# Mutations in a minibinder against a Pontibacillus DUF4183 protein

The target is a DUF4183 domain-containing protein from Pontibacillus.

Target sequence: MRKQTKLTHSALIRTLAAPKGCPNLYPPNPLPPQPKETLIKADVYYYYTVADGTKTIYTERDAIVEYGDQGIFPKEQCTYVNLFINGMIQPDAVYSTGNGYLILPEAPDAGVPIILQFVIMKI

Starting binder sequence: GLSLEEEAREMARAMGLSDEEEIDELVRIYKEAFARNGDDPNDPDVIERVLEAIQEFIRRLRRRRRQ

The predicted pose of the binder on its target:
Amino acid sequence: MRKQTKLTHSALIRTLAAPKGCPNLYPPNPLPPQPKETLIKADVYYYYTVADGTKTIYTERDAIVEYGDQGIFPKEQCTYVNLFINGMIQPDAVYSTGNGYLILPEAPDAGVPIILQFVIMKI
Amino acid sequence: GLSLEEEAREMARAMGLSDEEEIDELVRIYKEAFARNGDDPNDPDVIERVLEAIQEFIRRLRRRRRQ
Repeated sequence: MRKQTKLTHSALIRTLAAPKGCPNLYPPNPLPPQPKETLIKADVYYYYTVADGTKTIYTERDAIVEYGDQGIFPKEQCTYVNLFINGMIQPDAVYSTGNGYLILPEAPDAGVPIILQFVIMKI
Repeated sequence: GLSLEEEAREMARAMGLSDEEEIDELVRIYKEAFARNGDDPNDPDVIERVLEAIQEFIRRLRRRRRQ
């Protein structure tokens, strides 16, 4: 009876680069140093106005330009926008900005300060 | 950028409009106001006149709801 030697198929497999889950020995180097933290340039614009107690729509004509910028930017052109009414940050979902306008769901009380901060990060 | 329809729908959301018929009317008014007053969204006079049309529509809606 002829002895049957199981010829291992590993000879062919050893000549092929198979993904065996082996640790990557190349390169054995430690991770390169992380890049130095790079400051991201941002343009920041502020729009200031004061509520009259009746308006829910504000425009660039309502800006108090002595305190900030005149422009109102659409949210989609900014990295982010913050709205402050009487110094309180408003949830993003409750207001809308477009090109030159701000829409509020209700009129703030007369004399209440309204501040928009537009942040545009440049990469 | 957003289309005029998308902008008007964002306005409707911010104003608290949920009735689709009212939202569709706002979209039409917004588009027609640009057609009447000029198509330059960067012209402050155009924007002001367009927003006046929107404000008048909102005033009409509020009168109907009170009655």

All structures and effects on binding described here come from computation, not from experiment.

## R to T at position 62

The first candidate changes R to T at binder position 62, in helix 3, and is predicted to bind worse. The arginine only grazes target T56, yet with threonine the complex can no longer be modelled reliably. So faint a contact does not explain the loss. The starting sequence remains the working design.

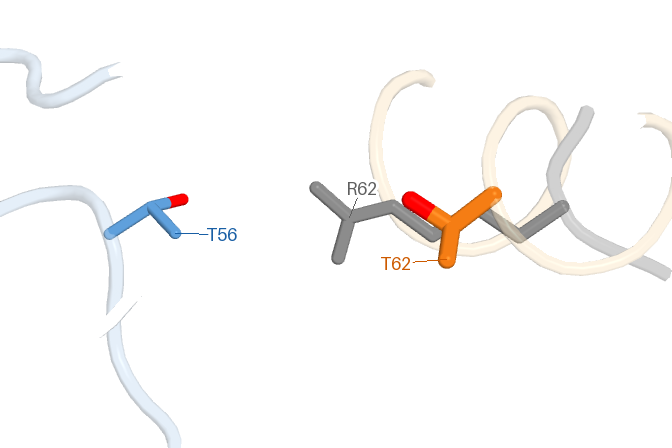
R to T at binder position 62 near target T56, with the old side chain in gray, the new one in orange and target residues in blue. Dashes in these pictures mark polar contacts in a single prediction; only those that persist from model to model count as bonds in the text.

## M to H at position 15

With M changed to H at position 15, in helix 1, predicted affinity rises sharply. Methionine rests against target I103. Histidine keeps that contact, reaches target T56 and I57, and hydrogen-bonds to T56. A ring that offers both a flat surface and polar nitrogens plausibly suits this partly polar patch.

The binder also shifts. Its Q55 gains contact with target K55 and hydrogen bonds to the side chain and backbone of T56. Binder L2 leaves target E76, while binder R13 loses its backbone bond to target A93 and moves away from the like charge of K75. H15 is carried forward.

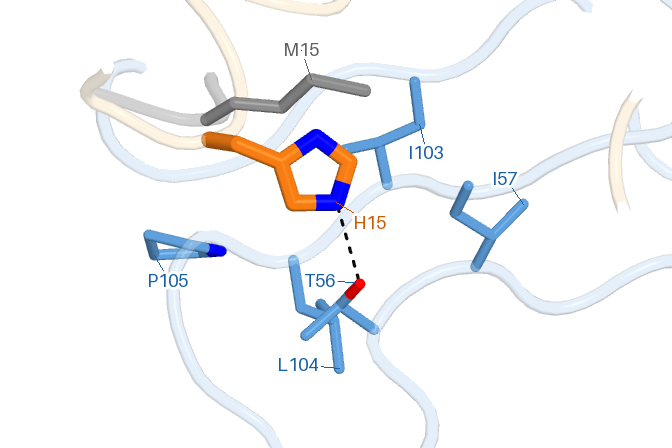
M to H at binder position 15, with target T56, I57, I103, L104 and P105.

## R to K at position 62

Changing R to K at position 62 is expected to hurt. In the working design, the arginine now hydrogen-bonds to the backbone of target P105. Lysine preserves that bond and adds a salt bridge to target E106, and binder N42 gains a hydrogen bond to target N99. These apparent gains leave the decline unexplained, and R62 stays.

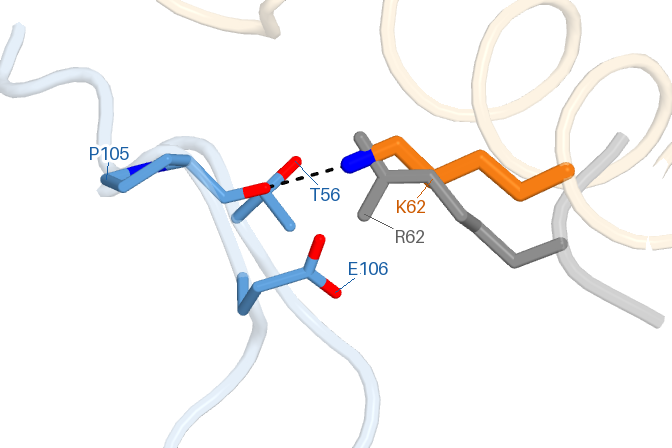
R to K at binder position 62, with target T56, P105 and E106.

## A to G at position 14

A mutation of A to G at position 14 is predicted to destabilize the complex severely. The alanine methyl group lies against target I103, whereas the glycine candidate has no dependable placement. Glycine removes that nonpolar contact and tends to loosen helices, and either effect could be responsible. The mutation is dropped.

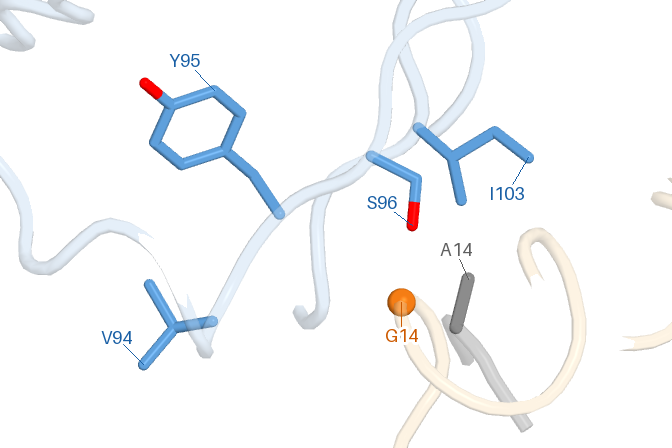
A to G at binder position 14, with target V94, Y95, S96 and I103.

## M to I at position 11, I to K at 29, E to D at 48

This candidate combines M to I at position 11, I to K at position 29 and E to D at position 48, and its predicted affinity falls steeply. Beforehand, binder M11 lies against target Y101 and I103, and binder E48 touches target R61 and hydrogen-bonds to T59. Binder I29, in helix 2, has no lasting target contact. Afterward, the binding geometry is uncertain. The loss cannot be assigned to any one mutation, and the set is discarded.

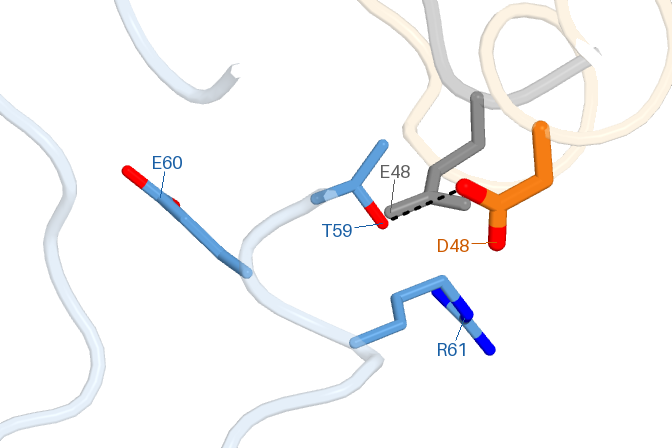
E to D at binder position 48, with target T59, E60 and R61.

## N to Y at position 42

The change of N to Y at position 42, in a binder loop, is predicted to impair binding greatly. Asparagine only brushes target N99 here, and with tyrosine no convincing complex emerges. The bulky ring may fit poorly where the two loops meet, although the contacts do not establish this. N42 is retained.

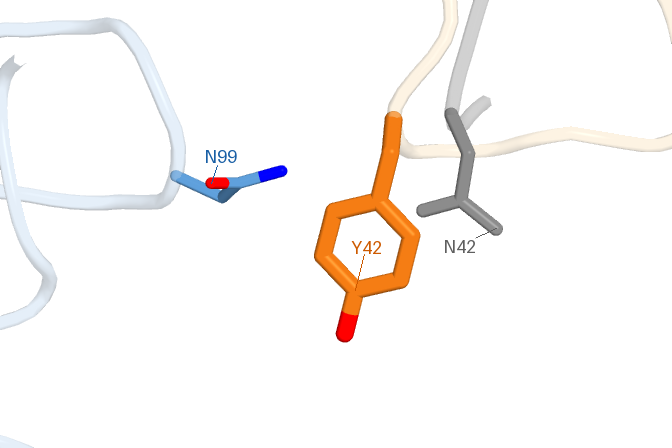
N to Y at binder position 42, beside target N99.

## R to Q at position 59

Predicted affinity holds about steady when R changes to Q at position 59, in helix 3. Arginine hydrogen-bonds to target T54, and glutamine bonds to that residue's backbone. Elsewhere, binder N42 bonds to target N99 and binder R62 pairs with target E106. A positive charge seems unnecessary at position 59, but the working design is unchanged.

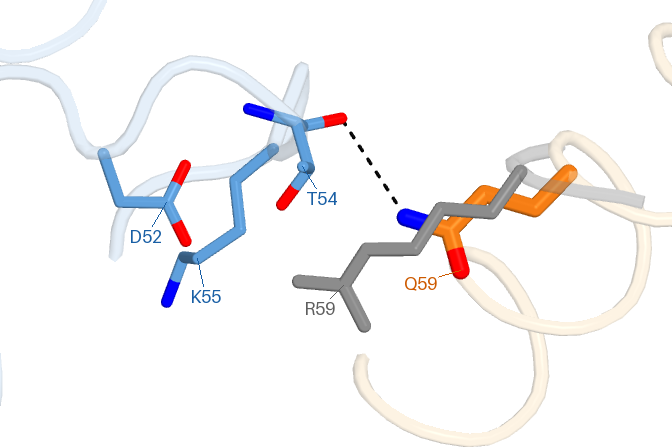
R to Q at binder position 59, with target D52, T54 and K55.

## E to R at position 48

With E changed to R at position 48, in helix 3, the candidate is predicted to bind far worse. Glutamate hydrogen-bonds to target T59 and lies against R61, while the arginine version finds no well-defined position on the target. Reversing the charge probably creates repulsion with R61 and sacrifices an acceptor for the T59 hydroxyl. The candidate is set aside.

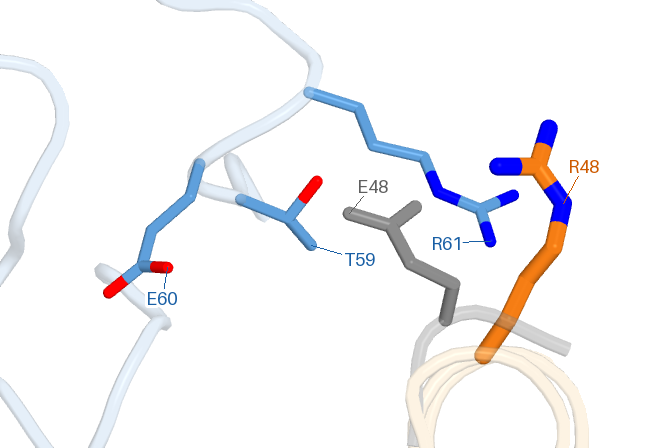
E to R at binder position 48, with target T59, E60 and R61.

## N to S at position 42, Q to L at 55, R to K at 59

Together, N to S at position 42, Q to L at position 55 and R to K at position 59 are expected to hurt considerably. Binder N42 skims target N99, and binder R59 bonds to target T54. Binder Q55 touches target K55 and I57 and hydrogen-bonds to the T56 side chain and the backbones of T56 and I57. The mutated binder cannot be placed with confidence. Leucine's side chain forms no hydrogen bonds, which makes it a likely contributor, but its effect is not isolated. None of the three is kept.

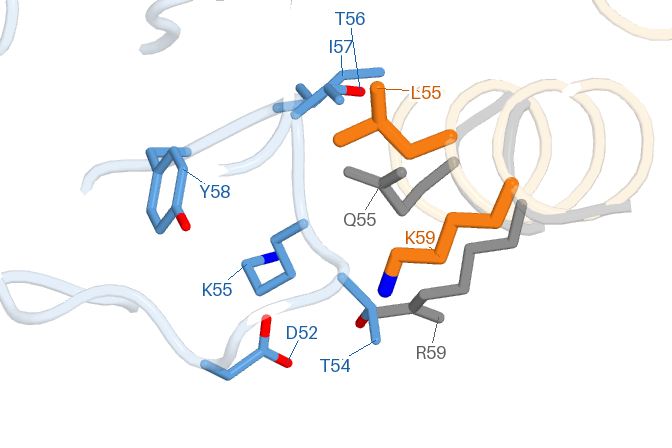
Q to L at binder position 55 and R to K at 59, overlaid on the earlier design's pose, with target D52, T54, K55, T56, I57 and Y58.

## H to D at position 15

Predicted affinity drops sharply on changing H to D at position 15. Histidine bonds to target T56 and covers I57 and I103, but aspartate yields no trustworthy model of the complex. A short, charged side chain is probably costly to bury beside these isoleucines, which methionine and histidine both accommodate. H15 remains.

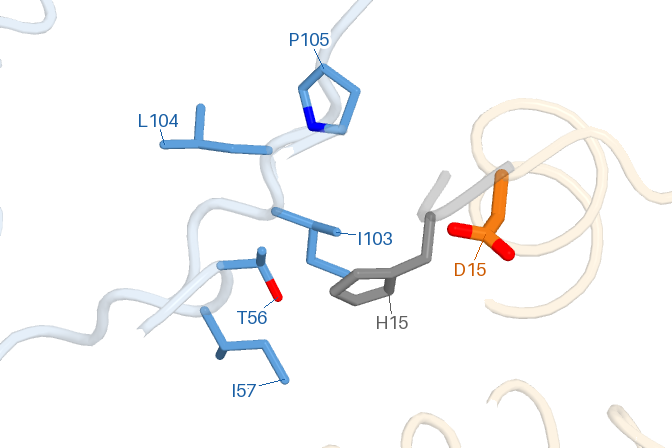
H to D at binder position 15, with target T56, I57, I103, L104 and P105.

## R to H at position 66

The mutation of R to H at position 66 is predicted to make little difference. Neither residue, in the binder's C-terminal tail, keeps up a contact with the target, which fits the neutral outcome. The working design keeps R66.

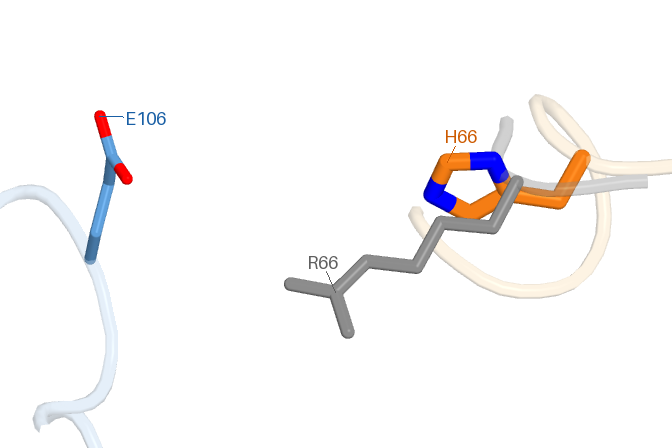
R to H at binder position 66, with target E106.

## L to M at position 51

Changing L to M at position 51, in helix 3, is predicted to stabilize the complex substantially. Leucine sits against target I57 and Y101, and methionine extends the contact to T59. Its longer, unbranched chain probably follows the surface of these strands more closely.

Binder E10 now touches and hydrogen-bonds to target S96, and binder R13 regains its bond to the target A93 backbone. Binder E48 loses its packing against target T59 but keeps the hydrogen bond. M51 joins H15 in the working design.

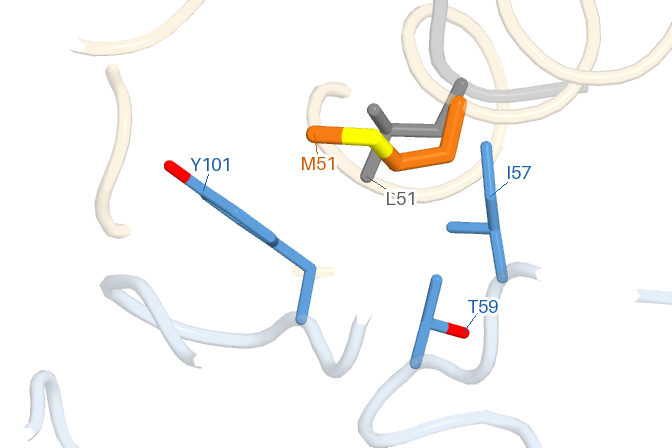
L to M at binder position 51, with target I57, T59 and Y101.

## L to I at position 2

With L changed to I at position 2, near the binder's N-terminus, predicted binding is essentially unchanged. Leucine makes only glancing contact with target E76, and isoleucine makes no steady contact. Binder E10 approaches the like charge of E76, and binder R13 loses its bond to target A93, at no evident net cost. L2 stays.

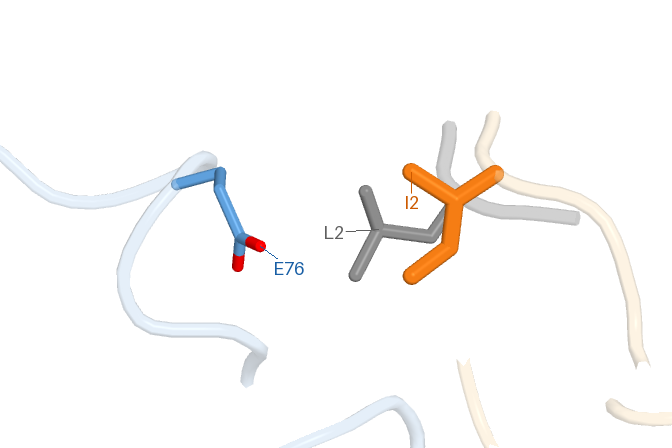
L to I at binder position 2, with target E76.

## M to A at position 11

A change of M to A at position 11, in helix 1, is predicted to impair binding severely. Methionine spans target Y101 and I103, whereas alanine scarcely reaches I103, probably leaving this hydrophobic patch underfilled. Among other adjustments, binder Y30 gains a hydrogen bond to target Y101, while binder R13 and R59 lose theirs to target A93 and T54. M11 is retained.

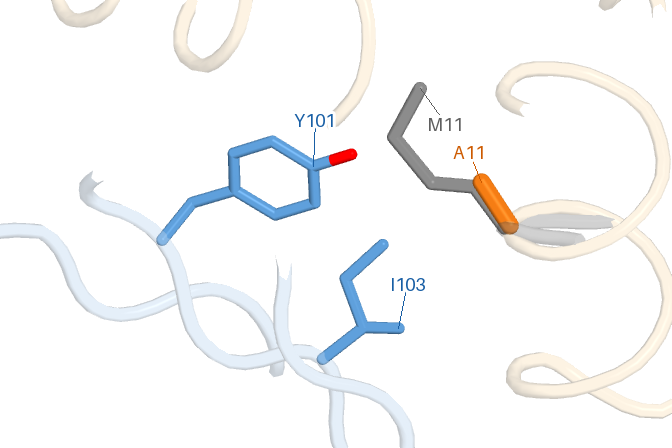
M to A at binder position 11, with target Y101 and I103.

## E to F at position 10, N to D at 42, E to I at 48

The candidate with E to F at position 10, N to D at position 42 and E to I at position 48 is predicted to bind much worse. Binder F10 still touches target S96 and binder I48 still touches target R61, but the glutamates' hydrogen bonds to S96 and T59 disappear. Binder D42 bonds to target N99, as asparagine does.

The binder shifts, bringing its I47 against target Y101 while its M11 leaves Y101 and its A14 leaves target I103. Lost hydrogen bonds and disturbed packing may both contribute, with no single mutation identifiable as the cause. The set is dropped.

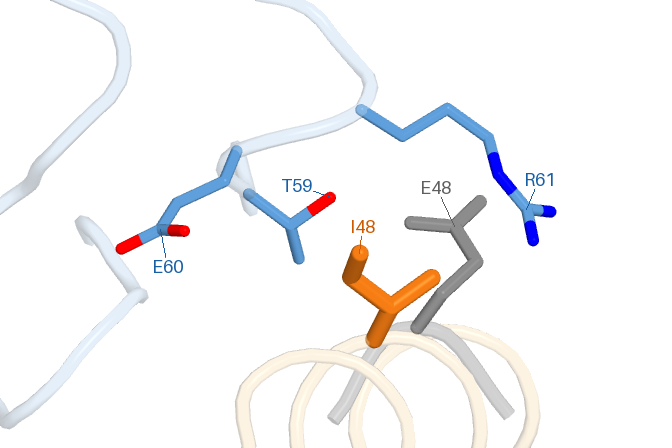
E to I at binder position 48, with target T59, E60 and R61.

## A to V at position 14, P to A at 41, E to D at 48

Combining A to V at position 14, P to A at position 41 and E to D at position 48 is expected to help. Where alanine meets only target I103, binder V14 also reaches Y95, L104 and P105. Binder A41 keeps proline's backbone hydrogen bond to target N99. Binder D48, like glutamate, bonds to target T59 and lies against R61, close to the like charge of D62.

Elsewhere, binder I47 gains contact with target G100, binder E10 loses its bond to target S96, and binder H15 leaves target I103. Valine's broader nonpolar contact is a plausible source of the gain, though it is not tested alone. D48, part of an earlier discarded set, is evidently tolerated in this context. All three mutations enter the working design.

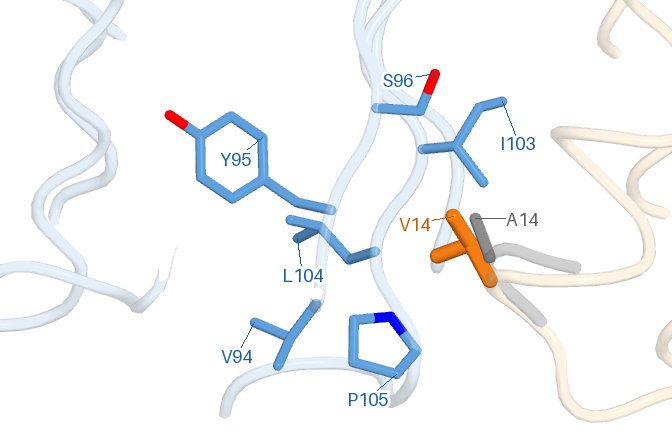
A to V at binder position 14, with target V94, Y95, S96, I103, L104 and P105.

## R to H at position 13

Changing R to H at position 13, in helix 1, leaves predicted affinity about the same. Arginine hydrogen-bonds to the backbone of target A93, while histidine has no persistent contact, so that bond appears to contribute little. R13 stays.

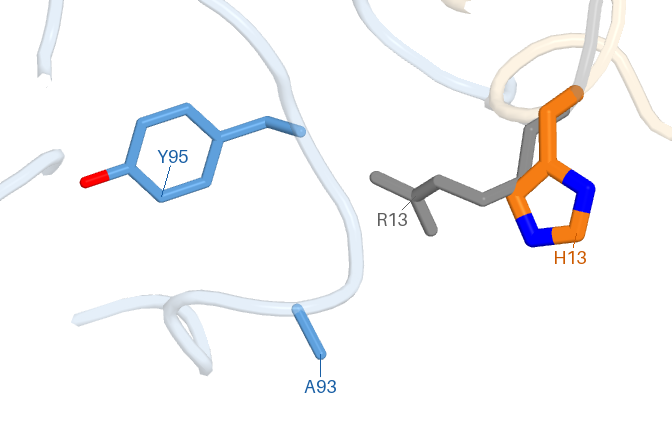
R to H at binder position 13, with target A93 and Y95.

## The resulting design

The best design carries V14, H15, A41, D48 and M51. It is predicted to bind far better than the starting sequence, with a confidently modelled interface.

Final binder sequence: GLSLEEEAREMARVHGLSDEEEIDELVRIYKEAFARNGDDANDPDVIDRVMEAIQEFIRRLRRRRRQ

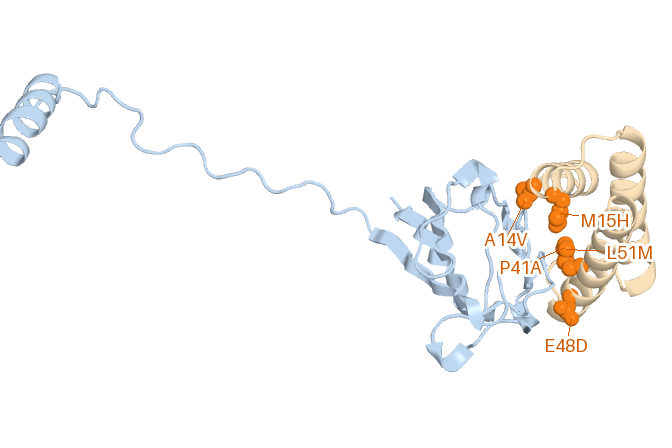
The whole final complex, with the target in pale blue, the binder in pale orange and side chains that differ from the start as orange spheres.

## What the predictions favor

The predictions favor close nonpolar coverage of target I57, Y101 and I103 by binder helices 1 and 3. Methionine suits binder positions 11 and 51. Position 14 needs at least a methyl group, and valine belongs to the best combination.

Around this core, the models favor specific polar partners. Histidine at binder position 15 and glutamine at 55 hydrogen-bond to the target around T56. An acidic residue at 48 accepts a bond from target T59 beside R61, which also forms a salt bridge with binder D45. The binder loop at 41 and 42 bonds to target N99. Arginine is preferred at binder position 62, near target P105 and E106, for reasons the contacts leave open. Binder positions 2, 13, 59 and 66 tolerate the single mutations tried.

The binder substitutions predicted to be worth avoiding are alanine at 11, glycine at 14, aspartate at 15, tyrosine at 42, arginine at 48, and threonine or lysine at 62.